The site on this target is a small greasy patch with a polar and charged rim. The patch offers leucine, alanine, proline, valine and a tyrosine ring, which suit snug, nonpolar side chains. Around it lie asparagine, glutamine, threonine, lysine and aspartate, together with exposed backbone, which ask for hydrogen bonds and well-placed charges. A binder has to serve both without burying a polar group that has no partner.

The target is transcription initiation factor IIF subunit alpha from Mesangiospermae, a subunit of a general factor for RNA polymerase II transcription. The binder is a nanobody. Structures and binding effects here all come from computation; nothing has been measured.

Target sequence: MPPRGTQSSSRPGSTSGTPSSRAGSTSAAGPVTEEEIRAVLLQNAPVTTQDLVAKFKARLKSPEDKNAFAAILRRISKIQKTNGPNYVVLRDK

Starting nanobody, the first template: EVQLVESGGGLVQAGGSLRLFCAASGFTSSNSAMAWLRQAPGKRREWVALITPEDDQLYADSVKDRFTISRDNAKNTVSLQMNSLKPEDTAIYFCARRDPDGKSLWGQGTQVTVSS

Predicted starting complex, target first:
């Protein structure tokens, strides 16, 4: 005769969601890179200066991050002035 | 209903010329920045030329002095005159409306092939 076990009423609480880490999120939260700026300008160029800054605004909080961003832009891009908004285009070098 | 249709592509010898046209419908193209972009096989799409609502023209360095963007407001069209064509100009050419937030409306593209 197989014995019938008495079911224990002790149970751990419900399973909550496991936090997950995302390497992409950490990379996206770091300093803006030259390759990221190149990708935006290749895909969306010519883009206005306002729109370009808006795309990276969340990552341009400190003066150091802003200065690094500006330094990259000065090196890889040029400003095209118009009678309306100014545009950013990649340098052909 | 809102669309861009490119035309004028084809096969041309190096050193030759070709004129592309972009017909806009469903909106007034002169109220927007309008652009030409191109994509060669295995490469990323790159901008070529832009004309602003203020009639300013911008060009990529690789095409400056060879290509001319223009607009015919009566026909609601944008054109790209391409002179001194090189094999590296071979690509699908797209007309685009550039919206202020960086979004774009795209046409279907027209193939340009420059033989050496």
């Amino acid at each position: 005769m197989p014995p019938r076990g008495t079911q224990s009423s002790s149970r751990p609480g419900s399973t909550s969601g496991t936090p997950s880490s995302r390497a992409g999120s950490t990379s996206a939260a770091g300093p803006v890179t030259e390759e990221e700026i190149r990708a935006v300008l290749l895909q969306n160029a010519p883009v206005t200066t306002q729109d370009l800054v808006a795309k990276f605004k969340a990552r341009l909080k400190s003066p150091e991050d802003k200065n690094a961003f500006a330094a990259i832009l000065r090196r890889i891009s040029k400003i095209q002035k118009t009678n309306g908004p100014n545009y950013v285009v990649l340098r052909d070098k | 209903e809102v669309q861009l249709v490119e035309s004028g592509g084809g096969l041309v010898q190096a050193g030759g010329s070709l004129r592309l046209f972009c017909a806009a419908s469903g909106f007034t193209s002169s109220n927007s920045a309008m652009a030409w972009l191109r994509q060669a096989p295995g490469k990323r799409r790159e901008w070529v030329a832009l004309i602003t609502p203020e009639d300013d023209q911008l060009y990529a360095d690789s095409v400056k002095d060879r290509f001319t963007i223009s607009r015919d407001n009566a026909k609601n069209t944008v054109s790209l005159q391409m002179n001194s064509l090189k094999p590296e100009d071979t690509a699908i050419y797209f007309c685009a409306r550039r919206d202020p937030d960086g979004k774009s409306l795209w046409g279907q593209g027209t193939q340009v092939t420059v033989s050496s």

Numbering runs sequentially along each chain, not by an antibody scheme. In the starting model, the binder's W47 and L50 cover the target's P46, and L58 lies against its Q80 and Y87. D56 hydrogen-bonds to N83, D61 forms a salt bridge with K78, and R98 reaches the backbone of N44.

## Positions 56, 58, 99 and 100

This design changes D to G at position 56, L to F at 58, D to F at 99 and P to S at 100. It is predicted to weaken binding, so the template stays as it is. In the template, D56 in CDR2 hydrogen-bonds to the target's N83 and L58 lies against Q80 and Y87, while D99 and P100 in CDR3 are only loosely near D51. Glycine has no side chain to replace the aspartate's hydrogen bonds, which may be part of the cost. The new model is too uncertain to show contacts, and the four effects cannot be separated.

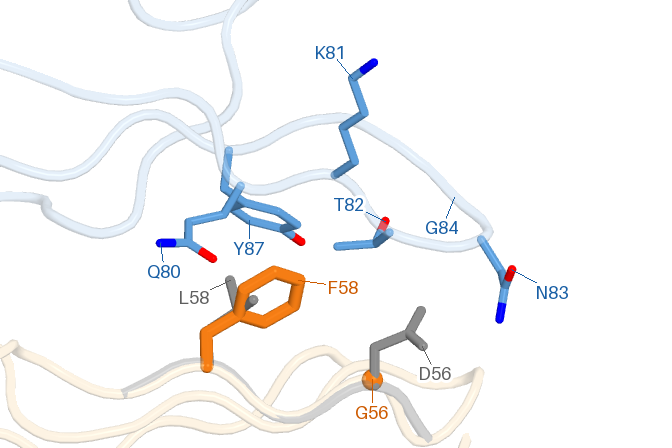
Close-up of D to G at position 56 and L to F at position 58, laid onto the earlier pose, with old side chains gray, new ones orange and the target's Q80, T82, N83 and Y87 in blue. In every panel, a dashed line is a polar contact in that particular model; only those that persist from model to model count as bonds in the text.

## Position 33

The single change is A to S at position 33, in CDR1. The modelled interface deteriorates, and A33 is kept. This alanine sits loosely near the target's Y87. Serine is scarcely larger but adds a polar hydroxyl, which may be unwelcome beside the aromatic ring. With no reliable pose for the new design, that remains a guess.

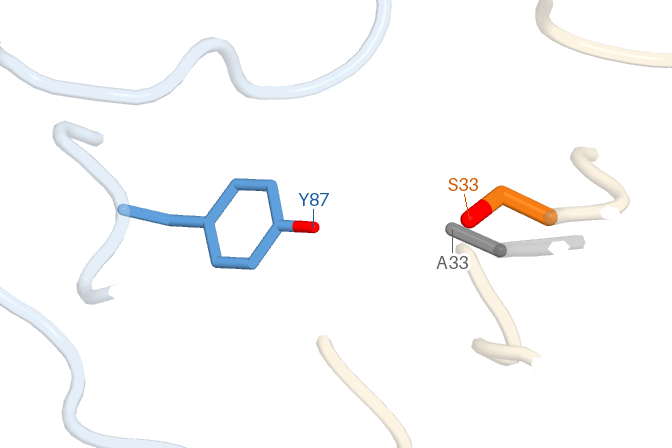
Close-up of A to S at position 33, with the target's Y87.

## Position 34

Here M becomes T at position 34, also in CDR1. The change is expected to help by a large margin, and the design becomes the new template. Neither side chain has a steady contact with the target, so the gain is indirect. The pose shifts: A33 now meets the target's P46 and Y87, and A35 meets P46, while W47 loses A45 and P46 and L58 loses Y87. The smaller threonine may let the CDR1 alanines sit closer to the patch.

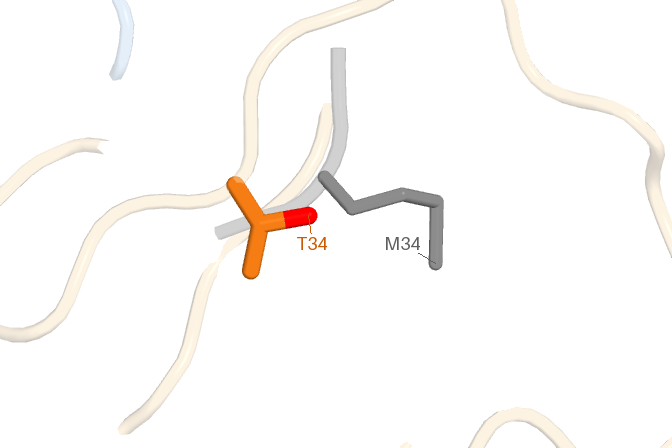
Close-up of M to T at position 34, where no target residue is close enough to be drawn.

## Position 104

At position 104, in CDR3, S is replaced by V. This is predicted to weaken binding, and the template keeps S104. The serine side chain hydrogen-bonds to the backbone of the target's N44 and A45 while resting against N44. Valine keeps only the contact with N44, and W106 also loses A45. Valine's side chain cannot hydrogen-bond, which probably explains the loss.

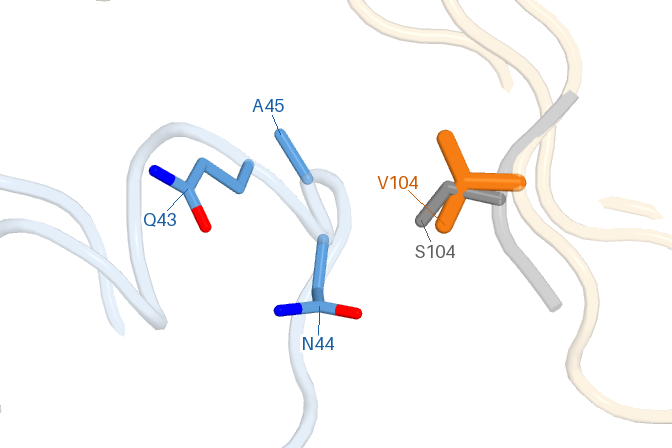
Close-up of S to V at position 104, with the target's Q43, N44 and A45.

## Positions 52 and 96

Two changes come together: T to V at position 52 in CDR2, and A to Y at position 96 in CDR3. The modelled interface deteriorates sharply, so neither is carried forward. V52 trades the target's Y87 for Q80 while keeping T82, and Y96 gains a contact with P46 where alanine was only nearby. The pose moves, however, and A33 loses P46. The bulk of tyrosine may force that shift, but the pair does not show which change does the harm.

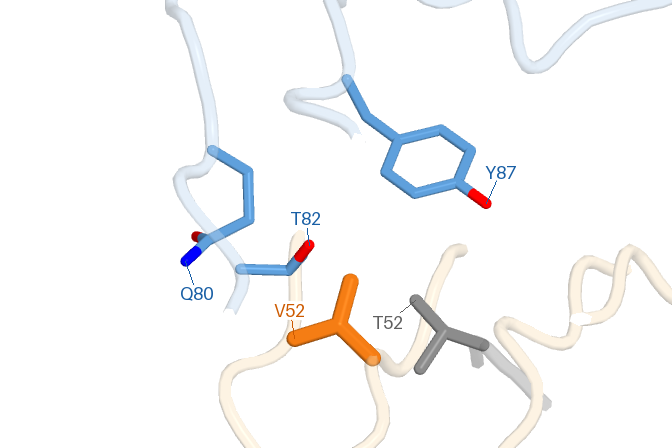
Close-up of T to V at position 52, with the target's Q80, T82 and Y87.

## Positions 56, 97, 98 and 104

This design carries D to N at position 56, R to Y at 97, R to S at 98 and S to F at 104. It is expected to hurt badly, and the template is unchanged. Three of the replaced residues do clear work: D56 hydrogen-bonds to the target's N83, R98 forms a salt bridge with D51, and S104 bonds to the backbone of N44 and A45. R97 is merely close to A45 and P46. Uncharged serine cannot replace the arginine's salt bridge, a likely contributor, but the new pose is unreliable and the blame cannot be divided.

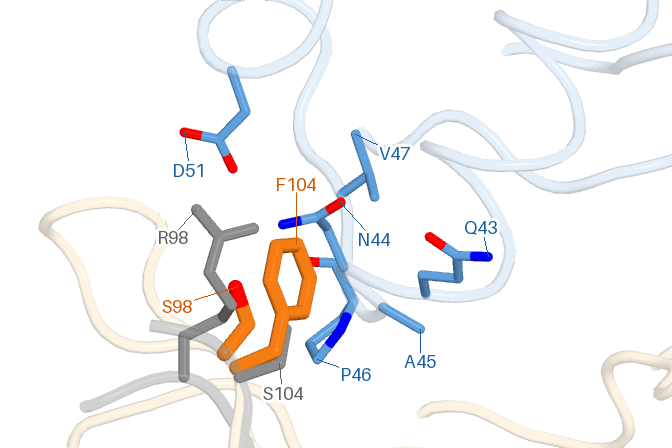
Close-up of R to S at position 98 and S to F at position 104, laid onto the earlier pose, with the target's N44, A45, P46 and D51.

## Position 104, with leucine

S gives way to L at position 104. Binding is predicted to weaken greatly, and S104 stays. Leucine still touches the target's N44 but makes none of serine's hydrogen bonds to the backbone there. Nearby, R98 loses its salt bridge with D51 and its contacts with P46. A larger, nonpolar side chain seems poorly suited to this polar spot.

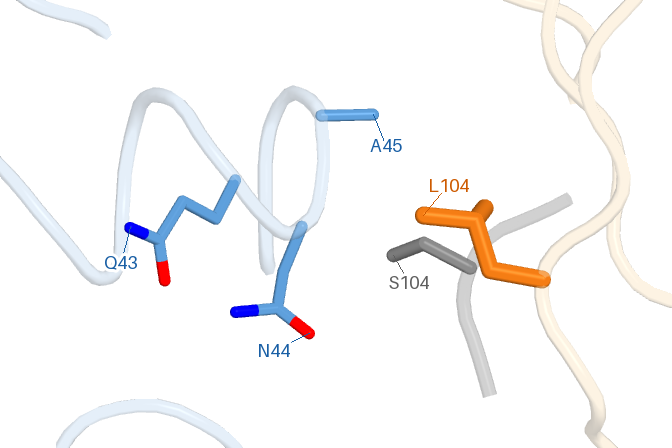
Close-up of S to L at position 104, with the target's Q43, N44 and A45.

## Positions 58, 96, 99 and 101

Four changes arrive at once: L to F at position 58, A to V at 96, D to L at 99 and D to G at 101. The modelled interface improves, and all four enter the template. F58 adds the target's T82 to the existing contact with Q80. V96 remains only near A45 and P46, and positions 99 and 101 have no steady contact before or after. R98 gives up hydrogen bonds to the backbone of N44 and P46 but gains T48, and the backbone of G102 now bonds to N44. Removing two negative charges from a loop close to the target's D51 may ease repulsion, though no single change can be credited.

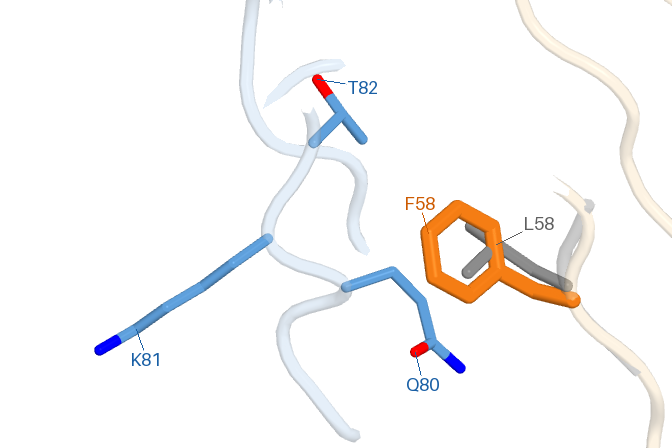
Close-up of L to F at position 58, with the target's Q80 and T82.

## Position 98

R is exchanged for K at position 98, in CDR3. No real difference is predicted, and the template keeps R98. Lysine stays against the target's P46 and hydrogen-bonds to its backbone, but loses T48 and the salt bridge with D51. Both side chains are long and positively charged, which may be why the trade comes out even.

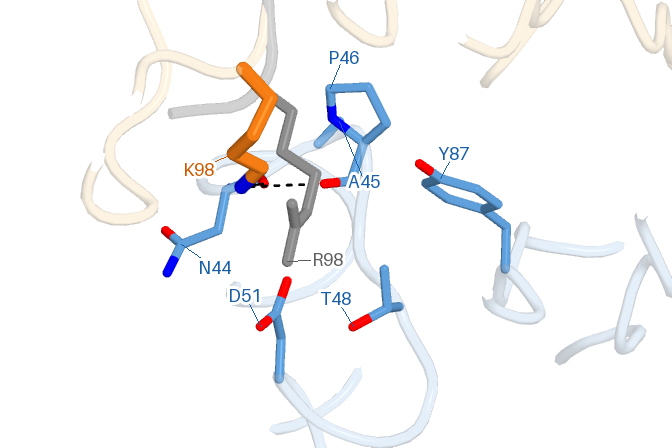
Close-up of R to K at position 98, with the target's P46, T48 and D51.

## Positions 56 and 104

D to T at position 56 is paired with S to T at position 104. The design is expected to hurt, and the template keeps D56 and S104. T104 preserves the serine's contacts, including hydrogen bonds to the backbone of the target's N44 and A45. T56 has no steady contact, whereas D56 bonded to N83 and touched T82. The contacts therefore point towards position 56, although the two changes are not tested apart.

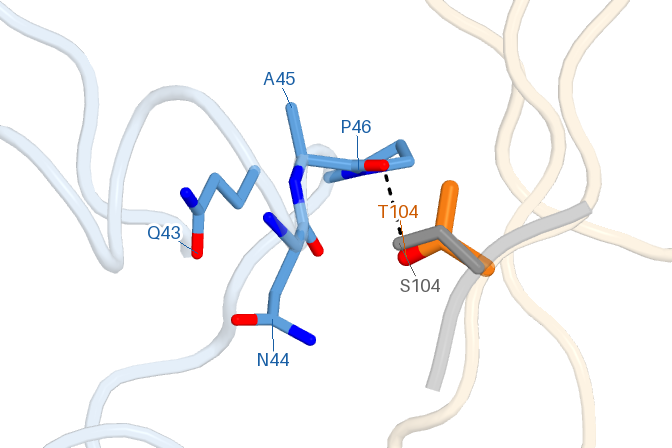
Close-up of S to T at position 104, with the target's N44 and A45.

## Positions 58 and 98

This design turns F back to L at position 58 and changes R to K at position 98. It is predicted to strengthen binding and becomes the template. L58 keeps the target's Q80 but gives up T82, while D56 regains contact with N83. K98 holds P46 and the salt bridge with D51, losing only T48. Since lysine alone made no real difference, the smaller leucine may matter, or the two may work together.

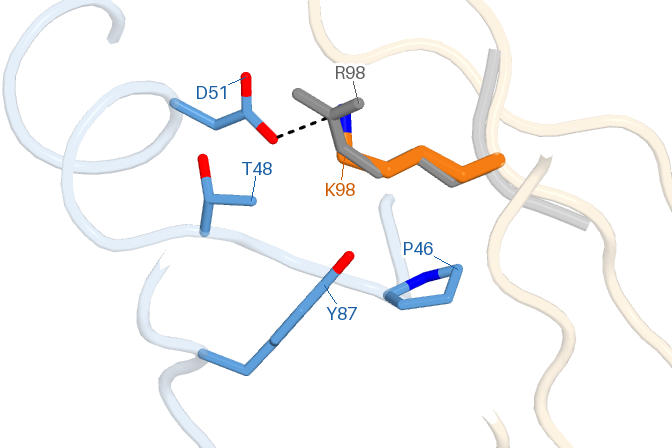
Close-up of R to K at position 98, with the target's P46, T48 and D51.

## Position 104, with aspartate

S becomes D at position 104. The modelled interface deteriorates greatly, and the serine is retained. D104 is left only loosely near the target's Q43, N44 and A45, without the hydrogen bonds to the backbone. L37 also loses L42, and the backbone bonds from D61 to D92 and from G102 to N44 disappear. Aspartate's negative charge may be costly where neutral serine fits.

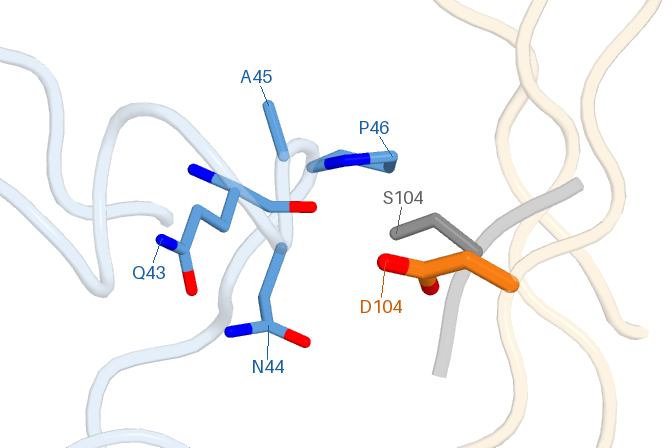
Close-up of S to D at position 104, with the target's Q43, N44 and A45.

## Position 52, on its own

T to V at position 52 is now the only change. It is predicted to weaken binding, and T52 stays. Valine keeps both of threonine's contacts, with the target's T82 and Y87, but D56 loses its side-chain contacts with N83 and A35 loses P46. Valine is similar in size and lacks the hydroxyl, so the lost polarity may matter, even though T52 has no hydrogen bond to the target in the model.

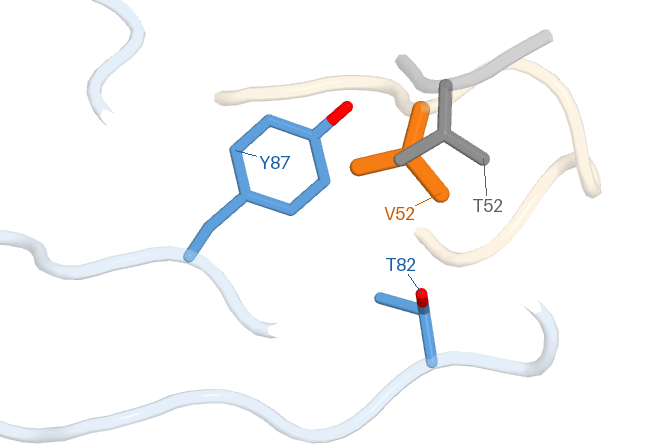
Close-up of T to V at position 52, with the target's T82 and Y87.

## Positions 33, 56, 58 and 102

The four changes are A to V at position 33, D to T at 56, L to Q at 58 and G to Q at 102. Together they are expected to hurt severely, and none is kept. V33 still meets the target's P46 and Y87, and Q58 even gains hydrogen bonds to K78 and Q80. Against that, T56 loses N83, the backbone bond from position 102 to N44 vanishes, and L50 leaves P46 and Y87 as the pose shifts. New polar bonds at the rim evidently do not make up for these losses, whose individual causes stay unresolved.

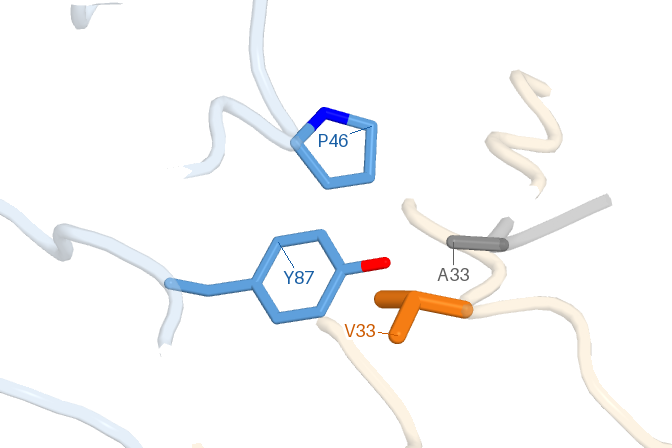
Close-up of A to V at position 33, with the target's P46 and Y87.

## Positions 29 and 55

S to L at position 29 in CDR1 is combined with D to G at position 55 in CDR2. The modelled interface deteriorates, so the template is unchanged. Neither position steadily contacts the target before or after. The pose nevertheless shifts, and A33 and A35 lose the target's P46. The contacts do not reveal which change causes this.

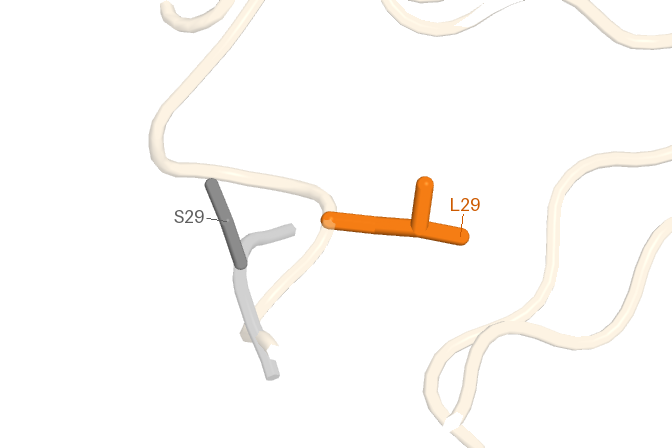
Close-up of S to L at position 29, where no target residue is close enough to be drawn.

## Positions 50 and 52

Both changes are in CDR2: L to M at position 50 and T to L at position 52. Binding is predicted to weaken greatly, and both original residues stay. M50 keeps the target's P46 but swaps Y87 for V89, and L52 keeps Y87 but loses T82. D56 also loses T82 and its bond to the backbone of N83. The larger, nonpolar leucine may disturb the polar rim, but the pair leaves this open.

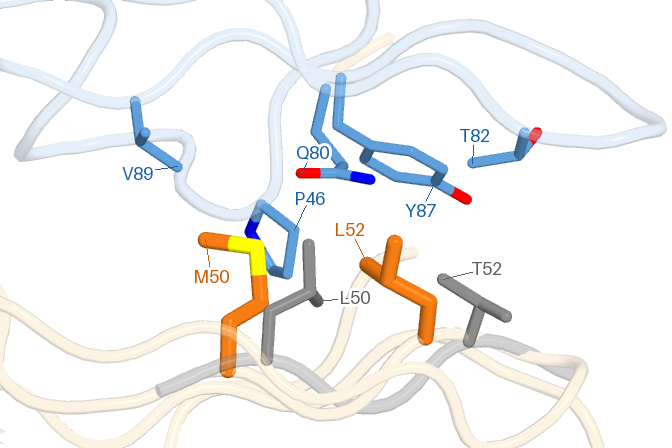
Close-up of T to L at position 52 and L to M at position 50, with the target's P46, T82, Y87 and V89.

## Positions 29, 30, 34 and 96

This design changes S to F at position 29, S to G at 30, T to V at 34 and V to A at 96. It is expected to hurt badly, and the template keeps all four of its residues. Positions 29 and 30 have no steady contact with the target, and T34 and V96 were only near the patch. Even so, A33 loses P46 and Y87, and L37 loses L42. The contacts show the damage but not which change is responsible.

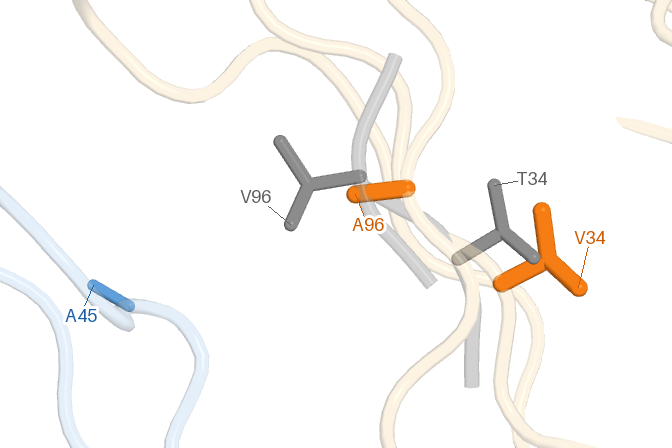
Close-up of V to A at position 96 and T to V at position 34, with the target's A45.

## Positions 35 and 58

A to K at position 35 in CDR1 comes with L to V at position 58 in CDR2. The modelled interface deteriorates greatly, and the template stands. A35 is a small residue against the target's P46, and L58 rests on Q80. A long, charged lysine is a poor match for that nonpolar contact and is the likelier problem, but the new pose is unreliable and the changes are not separated.

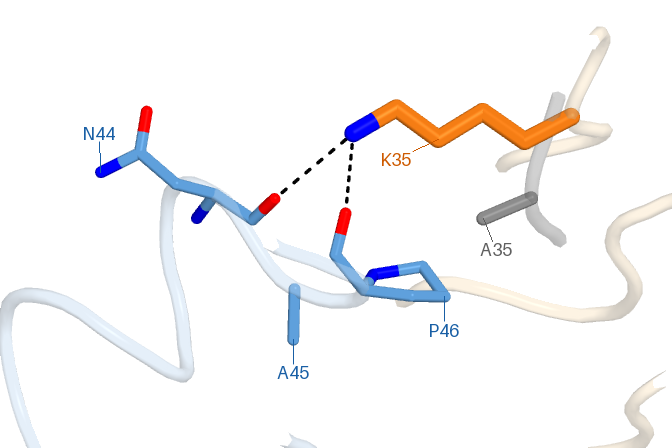
Close-up of A to K at position 35, with the target's N44, A45 and P46.

## The best design and what the target wants

The best design is the one that restored L58 and introduced K98. It also carries T34, V96, L99 and G101, and its predicted gain over the start is large.

Final sequence: EVQLVESGGGLVQAGGSLRLFCAASGFTSSNSATAWLRQAPGKRREWVALITPEDDQLYADSVKDRFTISRDNAKNTVSLQMNSLKPEDTAIYFCVRKLPGGKSLWGQGTQVTVSS

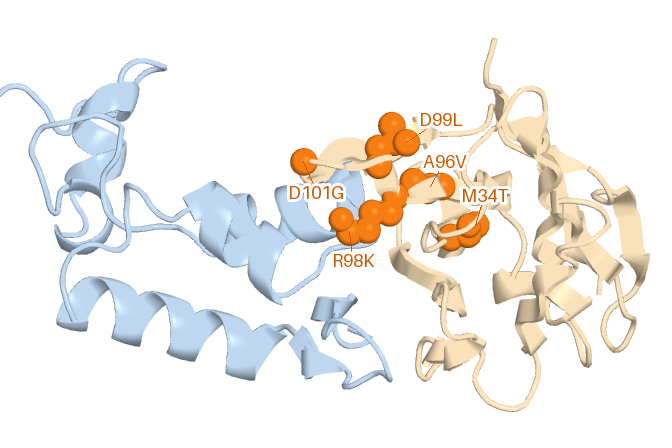
The whole final complex, with the target pale blue, the binder pale orange and the side chains that differ from the start shown as orange spheres.

The predictions favor small, nonpolar residues where CDR1 meets the target's P46 and Y87. A33 and A35 fill this role, and serine at 33 is unfavorable even alone. T34 supports them indirectly, and its replacement of methionine is the clearest single gain. L50 covers P46 and Y87 from CDR2.

The rim wants precise polarity. S104 is the best-tested position: valine, leucine and aspartate each hurt alone, which favors a small, neutral side chain that can hydrogen-bond to the backbone of N44 and A45. Threonine keeps those bonds but was tested only alongside a change at 56. D56 suits N83, and every design that replaces it fares worse, though always with other changes present. T52 is preferred over valine.

Position 98 wants a long positive side chain near D51, and arginine and lysine perform alike when swapped alone. At 58, leucine and phenylalanine both appear in improved designs, with leucine in the best. D61, never varied, pairs with K78 despite lying close to the like-charged D92.

Avoid bulk or charge at 104, and be wary of polar or charged replacements in the CDR1 alanines. Changes without direct contact also deserve caution, because they can shift the whole pose. The benefits of V96, L99 and G101 remain shared, since they arrived together.